# Nanobody mutations at the surface of a CarD C-terminal domain-containing protein

The target was a CarD C-terminal domain-containing protein from the Microgenomates group, possibly a single domain of it. The site spanned helices and adjoining loops, where aromatic side chains lay among acidic and basic ones.

Target sequence: MYISNKTEIGTKLIEKGVVYEVFKILKQKLQDQDKEERIIHYKPYFKNVYNNTLICSIPESSILSCNLRTPASKEEIRELFFYLSVKSKKNKELDIDDASAILSLNNIRETAYVIRKYWKESLKKGIDFKKSKKDLLKKAIDMIIEEVALVTKTSPDGAREKITSALNSH

Starting nanobody: QVQLVESGGGLVQPGGSLRLSCVDSRSLSRYYLLNWYRQAPGKERELVAALDSRDDEFYADSVKGRFTISRDNAKNTVYLQMRDLKPEDTAVYYCNLRPRSTGRLTPWGQGTQVTVSS

All structures and outcomes were computed rather than measured, with each effect reflecting how a structure prediction model rated the interface. Numbering is sequential along each chain rather than by an antibody scheme, and residues belong to the nanobody unless assigned to the target.

## 1. F58G+R98H

F58G+R98H underperformed the starting design by a wide margin in silico. In CDR2, F58 had rested against target Y83, V86, S88 and R116, while R98 in CDR3 had formed salt bridges with target E76 and E79. The mutant could not be placed reliably, plausibly because it gave up both nonpolar bulk and a dependable positive charge.

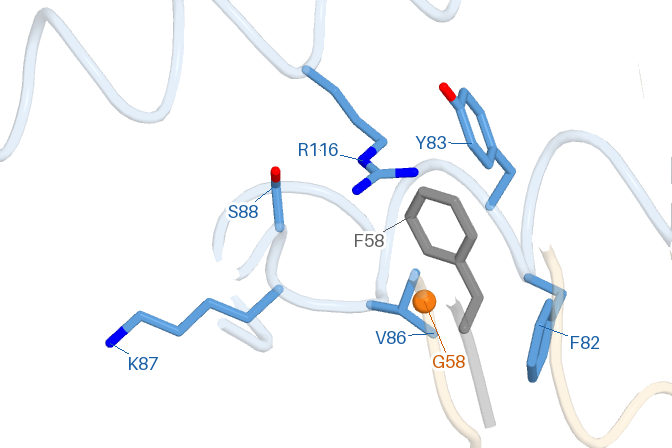
F58G near target F82, Y83, V86 and R116, with the old side chain gray, the new one orange and target residues blue. Each close-up shows one of several predicted models, with close polar atoms joined by dashes; some don't hold up in repeat predictions, and the text doesn't count them.

## 2. D52N+R98N

D52N+R98N came out far behind in the prediction. D52 in CDR2 had only grazed target Y83 and Y113, whereas R98 had paired with the target's glutamates, which a short, neutral asparagine cannot do ionically. No dependable pose emerged, and neither mutation was isolated.

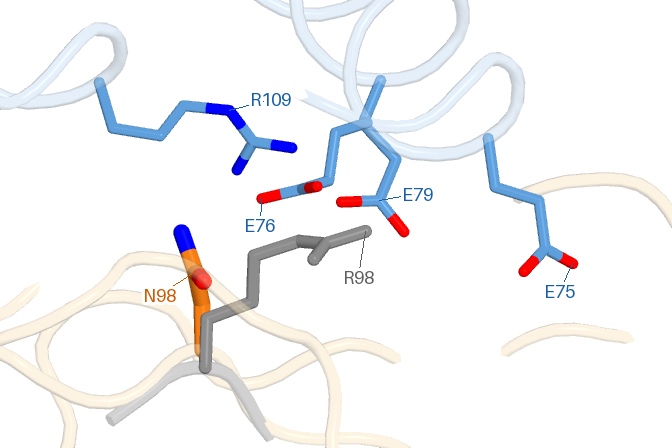
R98N overlaid on the earlier pose, near target E75, E76, E79 and R109.

## 3. D55I+R104H

D55I+R104H was computed to be strongly unfavorable. D55 in CDR2 had lightly brushed target K90, and R104 in CDR3 had leaned on target Y2. These modest contacts did not readily explain why the binding mode became uncertain.

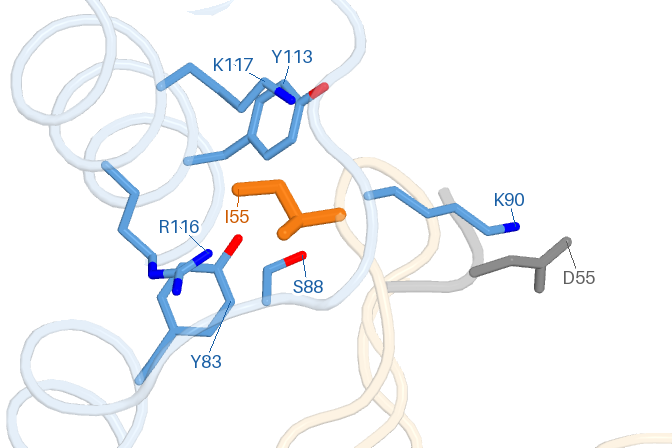
D55I overlaid on the earlier pose, near target K90, R116 and K117.

## 4. D55Q+D56W

The CDR2 pair D55Q+D56W fell far behind the start in silico. D56 had hydrogen-bonded to target S88, and the mutant had no trustworthy pose. Removing acidic groups beside a basic stretch of the target may have hurt, as may the bulk of tryptophan.

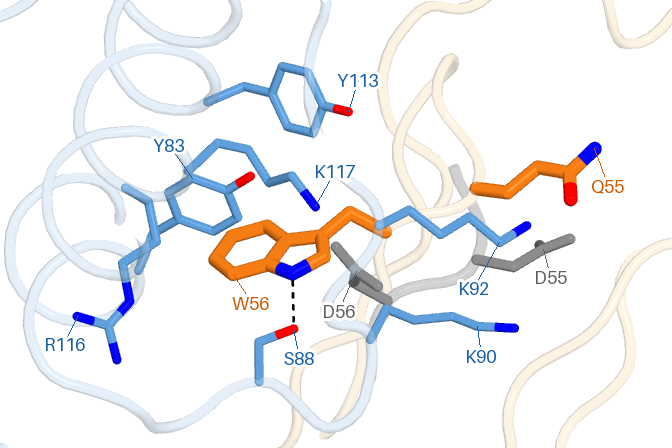
D55Q+D56W near target S88, K90 and R116.

## 5. Y32F+F58L

Y32F+F58L outperformed the start in silico and became the best design so far. In CDR1, Y32 had contacted target R109; F32, lacking the hydroxyl, also reached target Y83 and E110. The smaller L58 settled on the hydrophobic patch of target F82, Y83 and V86.

Elsewhere, D52 packed against target Y83, D56 hydrogen-bonded to the backbone of target K89, and the P99 backbone bonded to target R109, which L33 released. A closer overall fit seemed likely, although neither mutation could be credited alone.

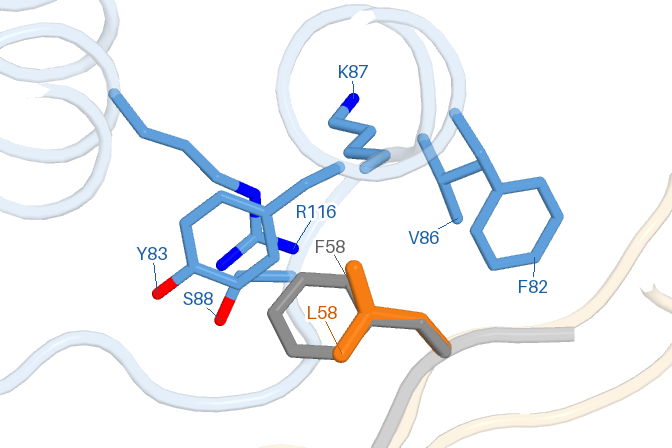
F58L near target F82, Y83 and V86.

## 6. P99D

P99D, in CDR3, came out ahead in the prediction and was kept. The backbone hydrogen bond to target R109 persisted, while L33 replaced framework Y37 against target E79. Since aspartate added no contact of its own, relief of proline's constraint on the loop was a possible cause.

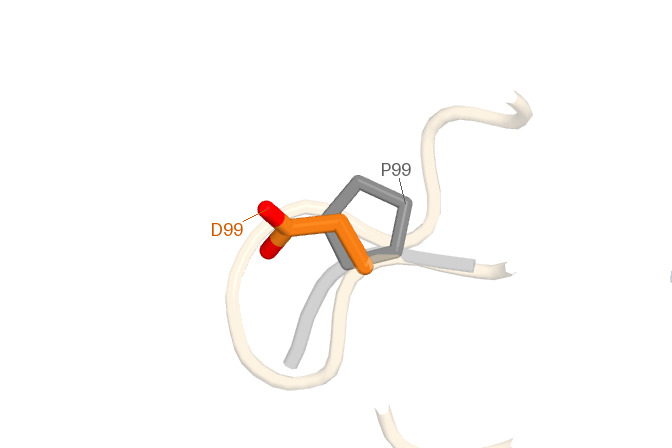
P99D, with no target residue close enough to be drawn.

## 7. F32V+D52N

With F32V+D52N, the nanobody greatly underperformed the best design so far in silico. F32 had covered target Y83, R109 and E110, and D52 had hydrogen-bonded to target Y83. The pose changed, putting V32 on target V86 and N52 on target F82, which suggested that the original pair helped set the orientation.

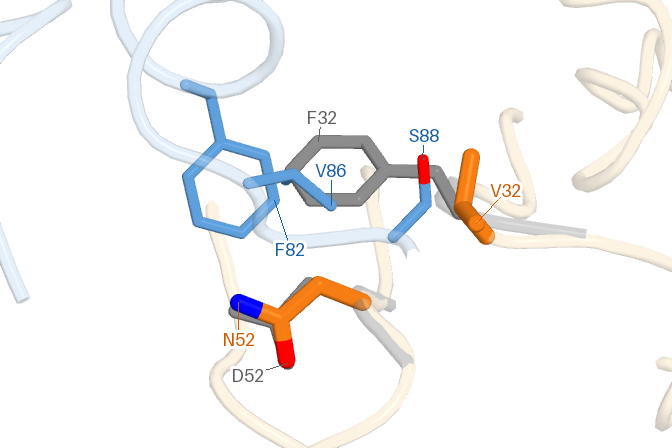
F32V+D52N near target F82, V86 and S88, with the old binder overlaid on the new pose.

## 8. L33W+R98K

L33W+R98K was computed to be highly unfavorable. In CDR1, W33 retained target Y83 but exchanged target E79 for R109, and neighboring F32 lost its packing, perhaps through crowding. K98 lacked arginine's salt bridge to target E79 and placed its positive charge near target R109, a likely repulsion.

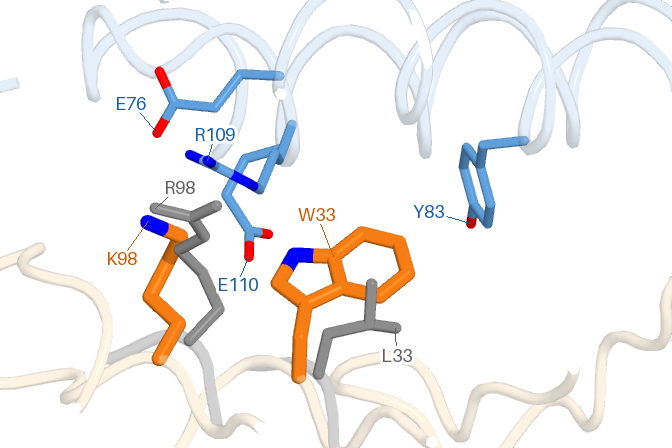
L33W+R98K near target E76, Y83, R109 and E110, with the old binder overlaid on the new pose.

## 9. F32P

F32P came out behind in the prediction. Proline kept no stable hold where phenylalanine had met target Y83, R109 and E110. Backbone hydrogen bonds from D99 to target R109 and from R100 to target N107 also vanished, suggesting that the ring helped seat CDR3.

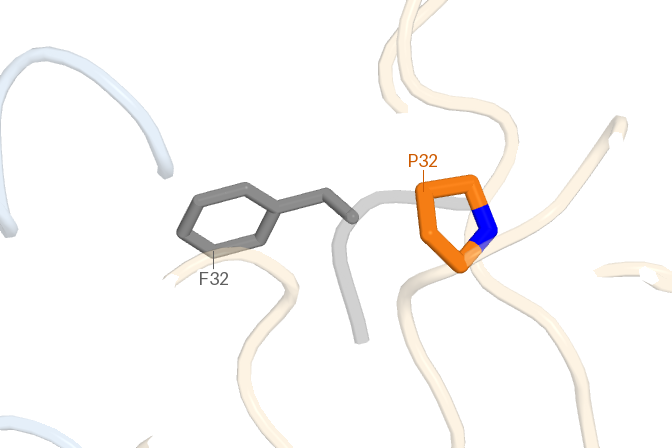
F32P, with the old binder overlaid on the new pose and no target residue near enough to draw.

## 10. R54Y+S101K

R54Y+S101K was computed to be favorable and was carried forward. In CDR2, tyrosine replaced a salt bridge to target E110 with a hydrogen bond and packing, while staying against target Y113. K101 in CDR3 preserved serine's backbone bond to target R109, and D56 lost its bond to target K89. These contacts did not reveal which mutation helped.

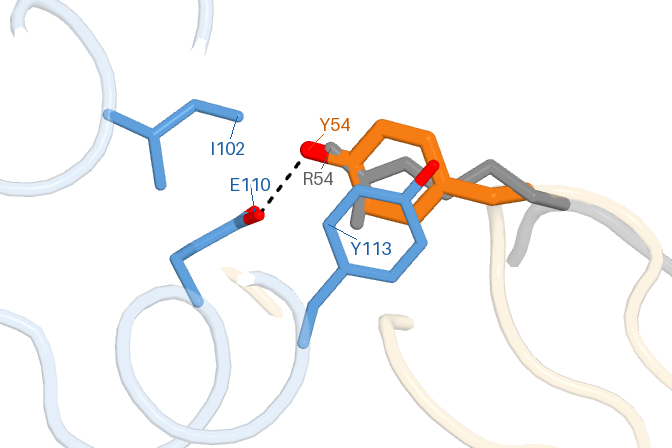
R54Y near target I102, E110 and Y113.

## 11. D99E+L105Q

The CDR3 pair D99E+L105Q came out ahead in silico, becoming the best design so far. D99 had by then been only marginally in contact with target R109, and E99 restored the backbone hydrogen bond. Q105 largely withdrew from target E75, where leucine had packed. A polar residue may have suited that acidic edge, but the contributions were not separated.

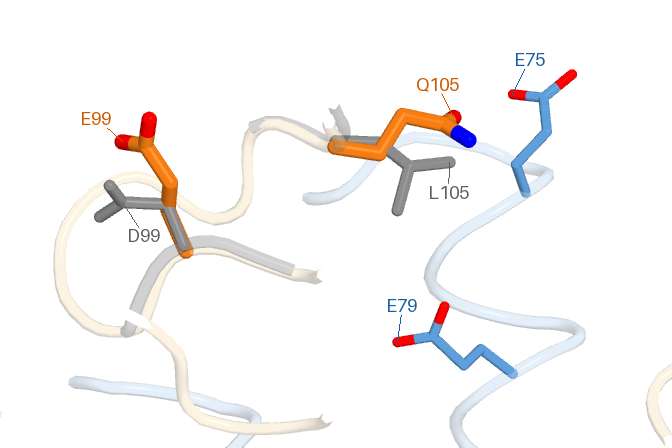
D99E+L105Q near target E75 and E79.

## 12. D55E+L58Q

D55E+L58Q underperformed severely in silico. Q58 stayed on target F82 and Y83 but lost leucine's contacts with target V86 and R116. New salt bridges, from E55 to target K90 and from E57 to target K89, apparently could not offset a polar amide on the hydrophobic patch.

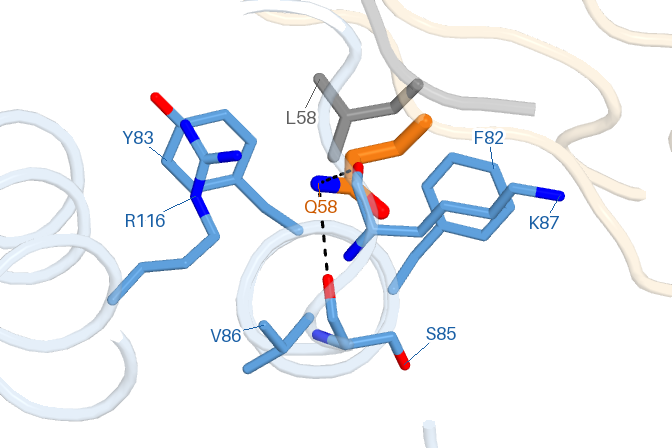
L58Q near target F82, Y83, V86 and R116.

## 13. Y54R

The reversion Y54R came out about level in the prediction and was not adopted. Arginine traded tyrosine's hydrogen bond to target E110 for a salt bridge and still lay against target Y113. Either residue evidently served, hinting that S101K contributed the gain in design 10, although the background had since changed.

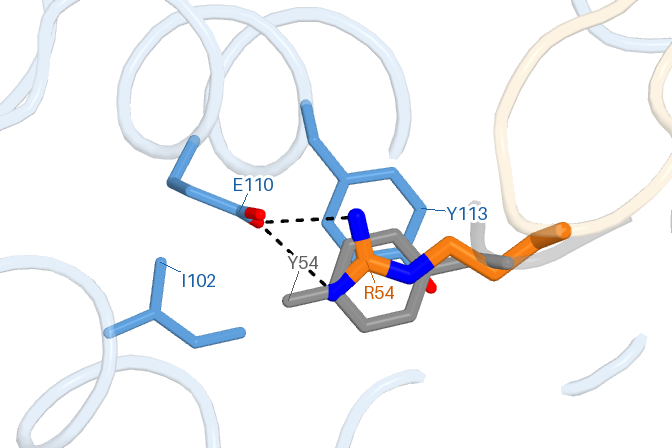
Y54R near target I102, E110 and Y113.

## 14. D52Y+G103L

The computed effect of D52Y+G103L was very unfavorable. D52 had hydrogen-bonded to target Y83, and G103 in CDR3 had skimmed target E76 and R109. The mutant's placement was uncertain; either position may have lacked room for a large side chain.

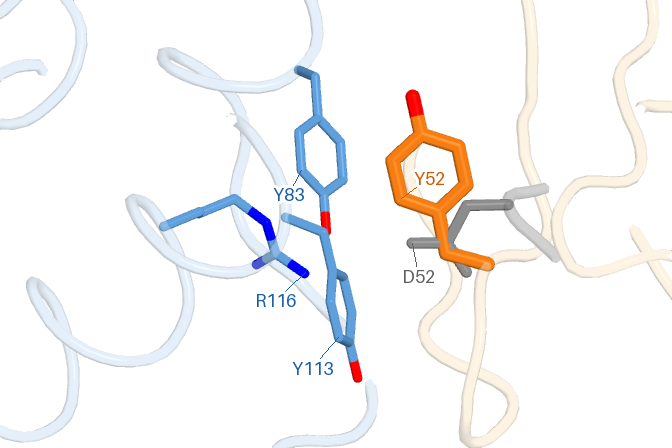
D52Y near target Y83, Y113 and R116.

## 15. L58I+R100Q

L58I+R100Q finished far behind in the prediction, without a credible pose. L58 had fitted against target F82, Y83, V86 and R116. R100 in CDR3 had combined a salt bridge to target E110 with backbone bonds to target N107 and R109. Isoleucine's different branching, the lost charge or both could have been responsible.

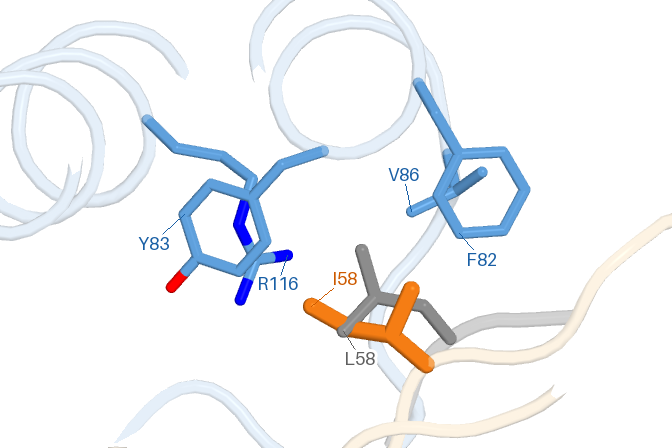
L58I near target F82, Y83, V86 and R116.

## 16. R100S+G103T

R100S+G103T greatly underperformed in silico. S100 retained the backbone bond to target N107 but lost both the bond to target R109 and the salt bridge to target E110. K101 also lost its bond to target R109, while T103, like glycine, made only glancing contact. The weakened CDR3 network was a plausible cause.

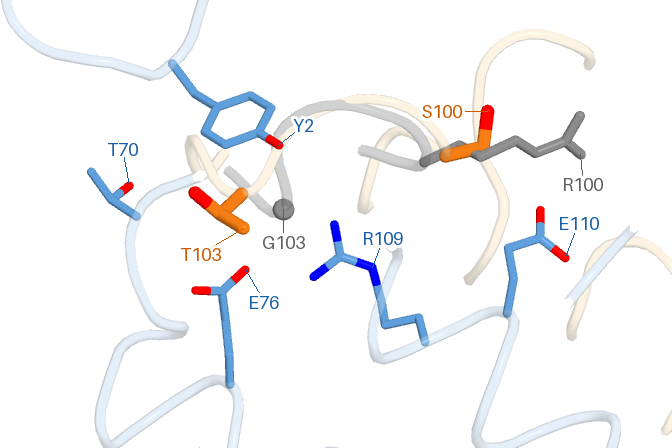
R100S+G103T near target T70, E76, R109 and E110.

## 17. L33A+D52N

L33A+D52N was computed to be sharply unfavorable. Alanine scarcely reached target Y83, whereas leucine had packed there and on target E79. N52 lost aspartate's hydrogen bond to target Y83, and F32 left that ring too. Every design containing D52N fared poorly, but it was never tested alone.

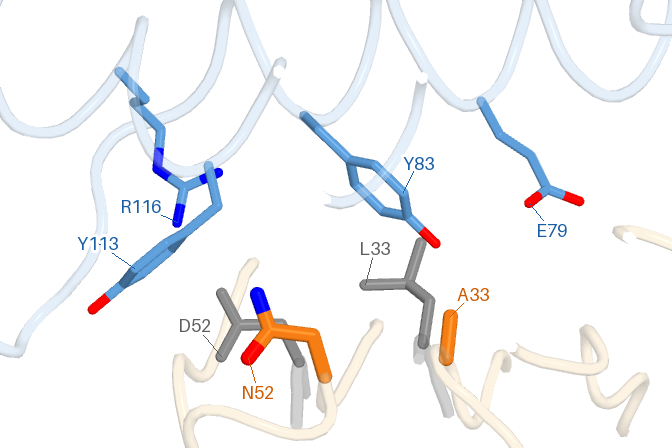
L33A+D52N near target E79, Y83, Y113 and R116.

## 18. Y54W+Y59F

Y54W+Y59F underperformed the best design so far in silico. Tryptophan remained against target Y113 but lost the hydrogen bond and packing with target E110, a residue that both tyrosine and arginine had engaged. Position 59 in CDR2 stayed at the fringe of target F82 and V86, making position 54 the likelier cause.

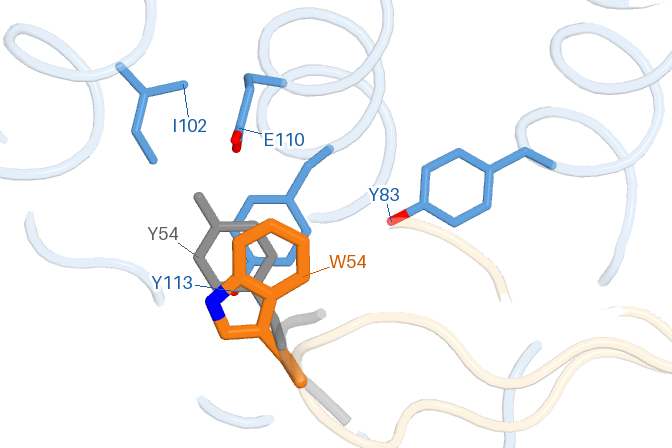
Y54W near target Y83, I102, E110 and Y113.

## The best design and the target's preferences

Design 11 was best overall and far outperformed the start in silico, carrying Y32F+R54Y+F58L+P99E+S101K+L105Q.

Final nanobody: QVQLVESGGGLVQPGGSLRLSCVDSRSLSRYFLLNWYRQAPGKERELVAALDSYDDELYADSVKGRFTISRDNAKNTVYLQMRDLKPEDTAVYYCNLRERKTGRQTPWGQGTQVTVSS

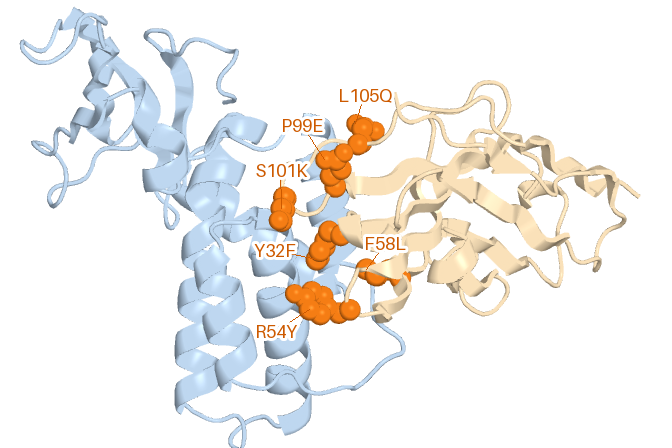
The final complex, with the target pale blue, the nanobody pale orange and side chains differing from the start as orange spheres.

The predictions favored surrounding target Y83 with phenylalanine at nanobody position 32, leucines at 33 and 58, and a hydrogen-bonding aspartate at 52. At 54, they favored tyrosine or arginine, each able to lie on target Y113 while making a polar contact with target E110. In CDR3, they favored arginines at 98 and 100, paired with target E79 and E110 respectively, and an acidic residue over proline at 99, with the backbone of 99–101 bonded to target R109.

Changes to avoid, mostly inferred from paired mutations, were removing the ring at 32, replacing either arginine, resizing 33, substituting D52, and putting glycine or a polar residue at 58. Extra peripheral salt bridges did not rescue designs that had lost central contacts.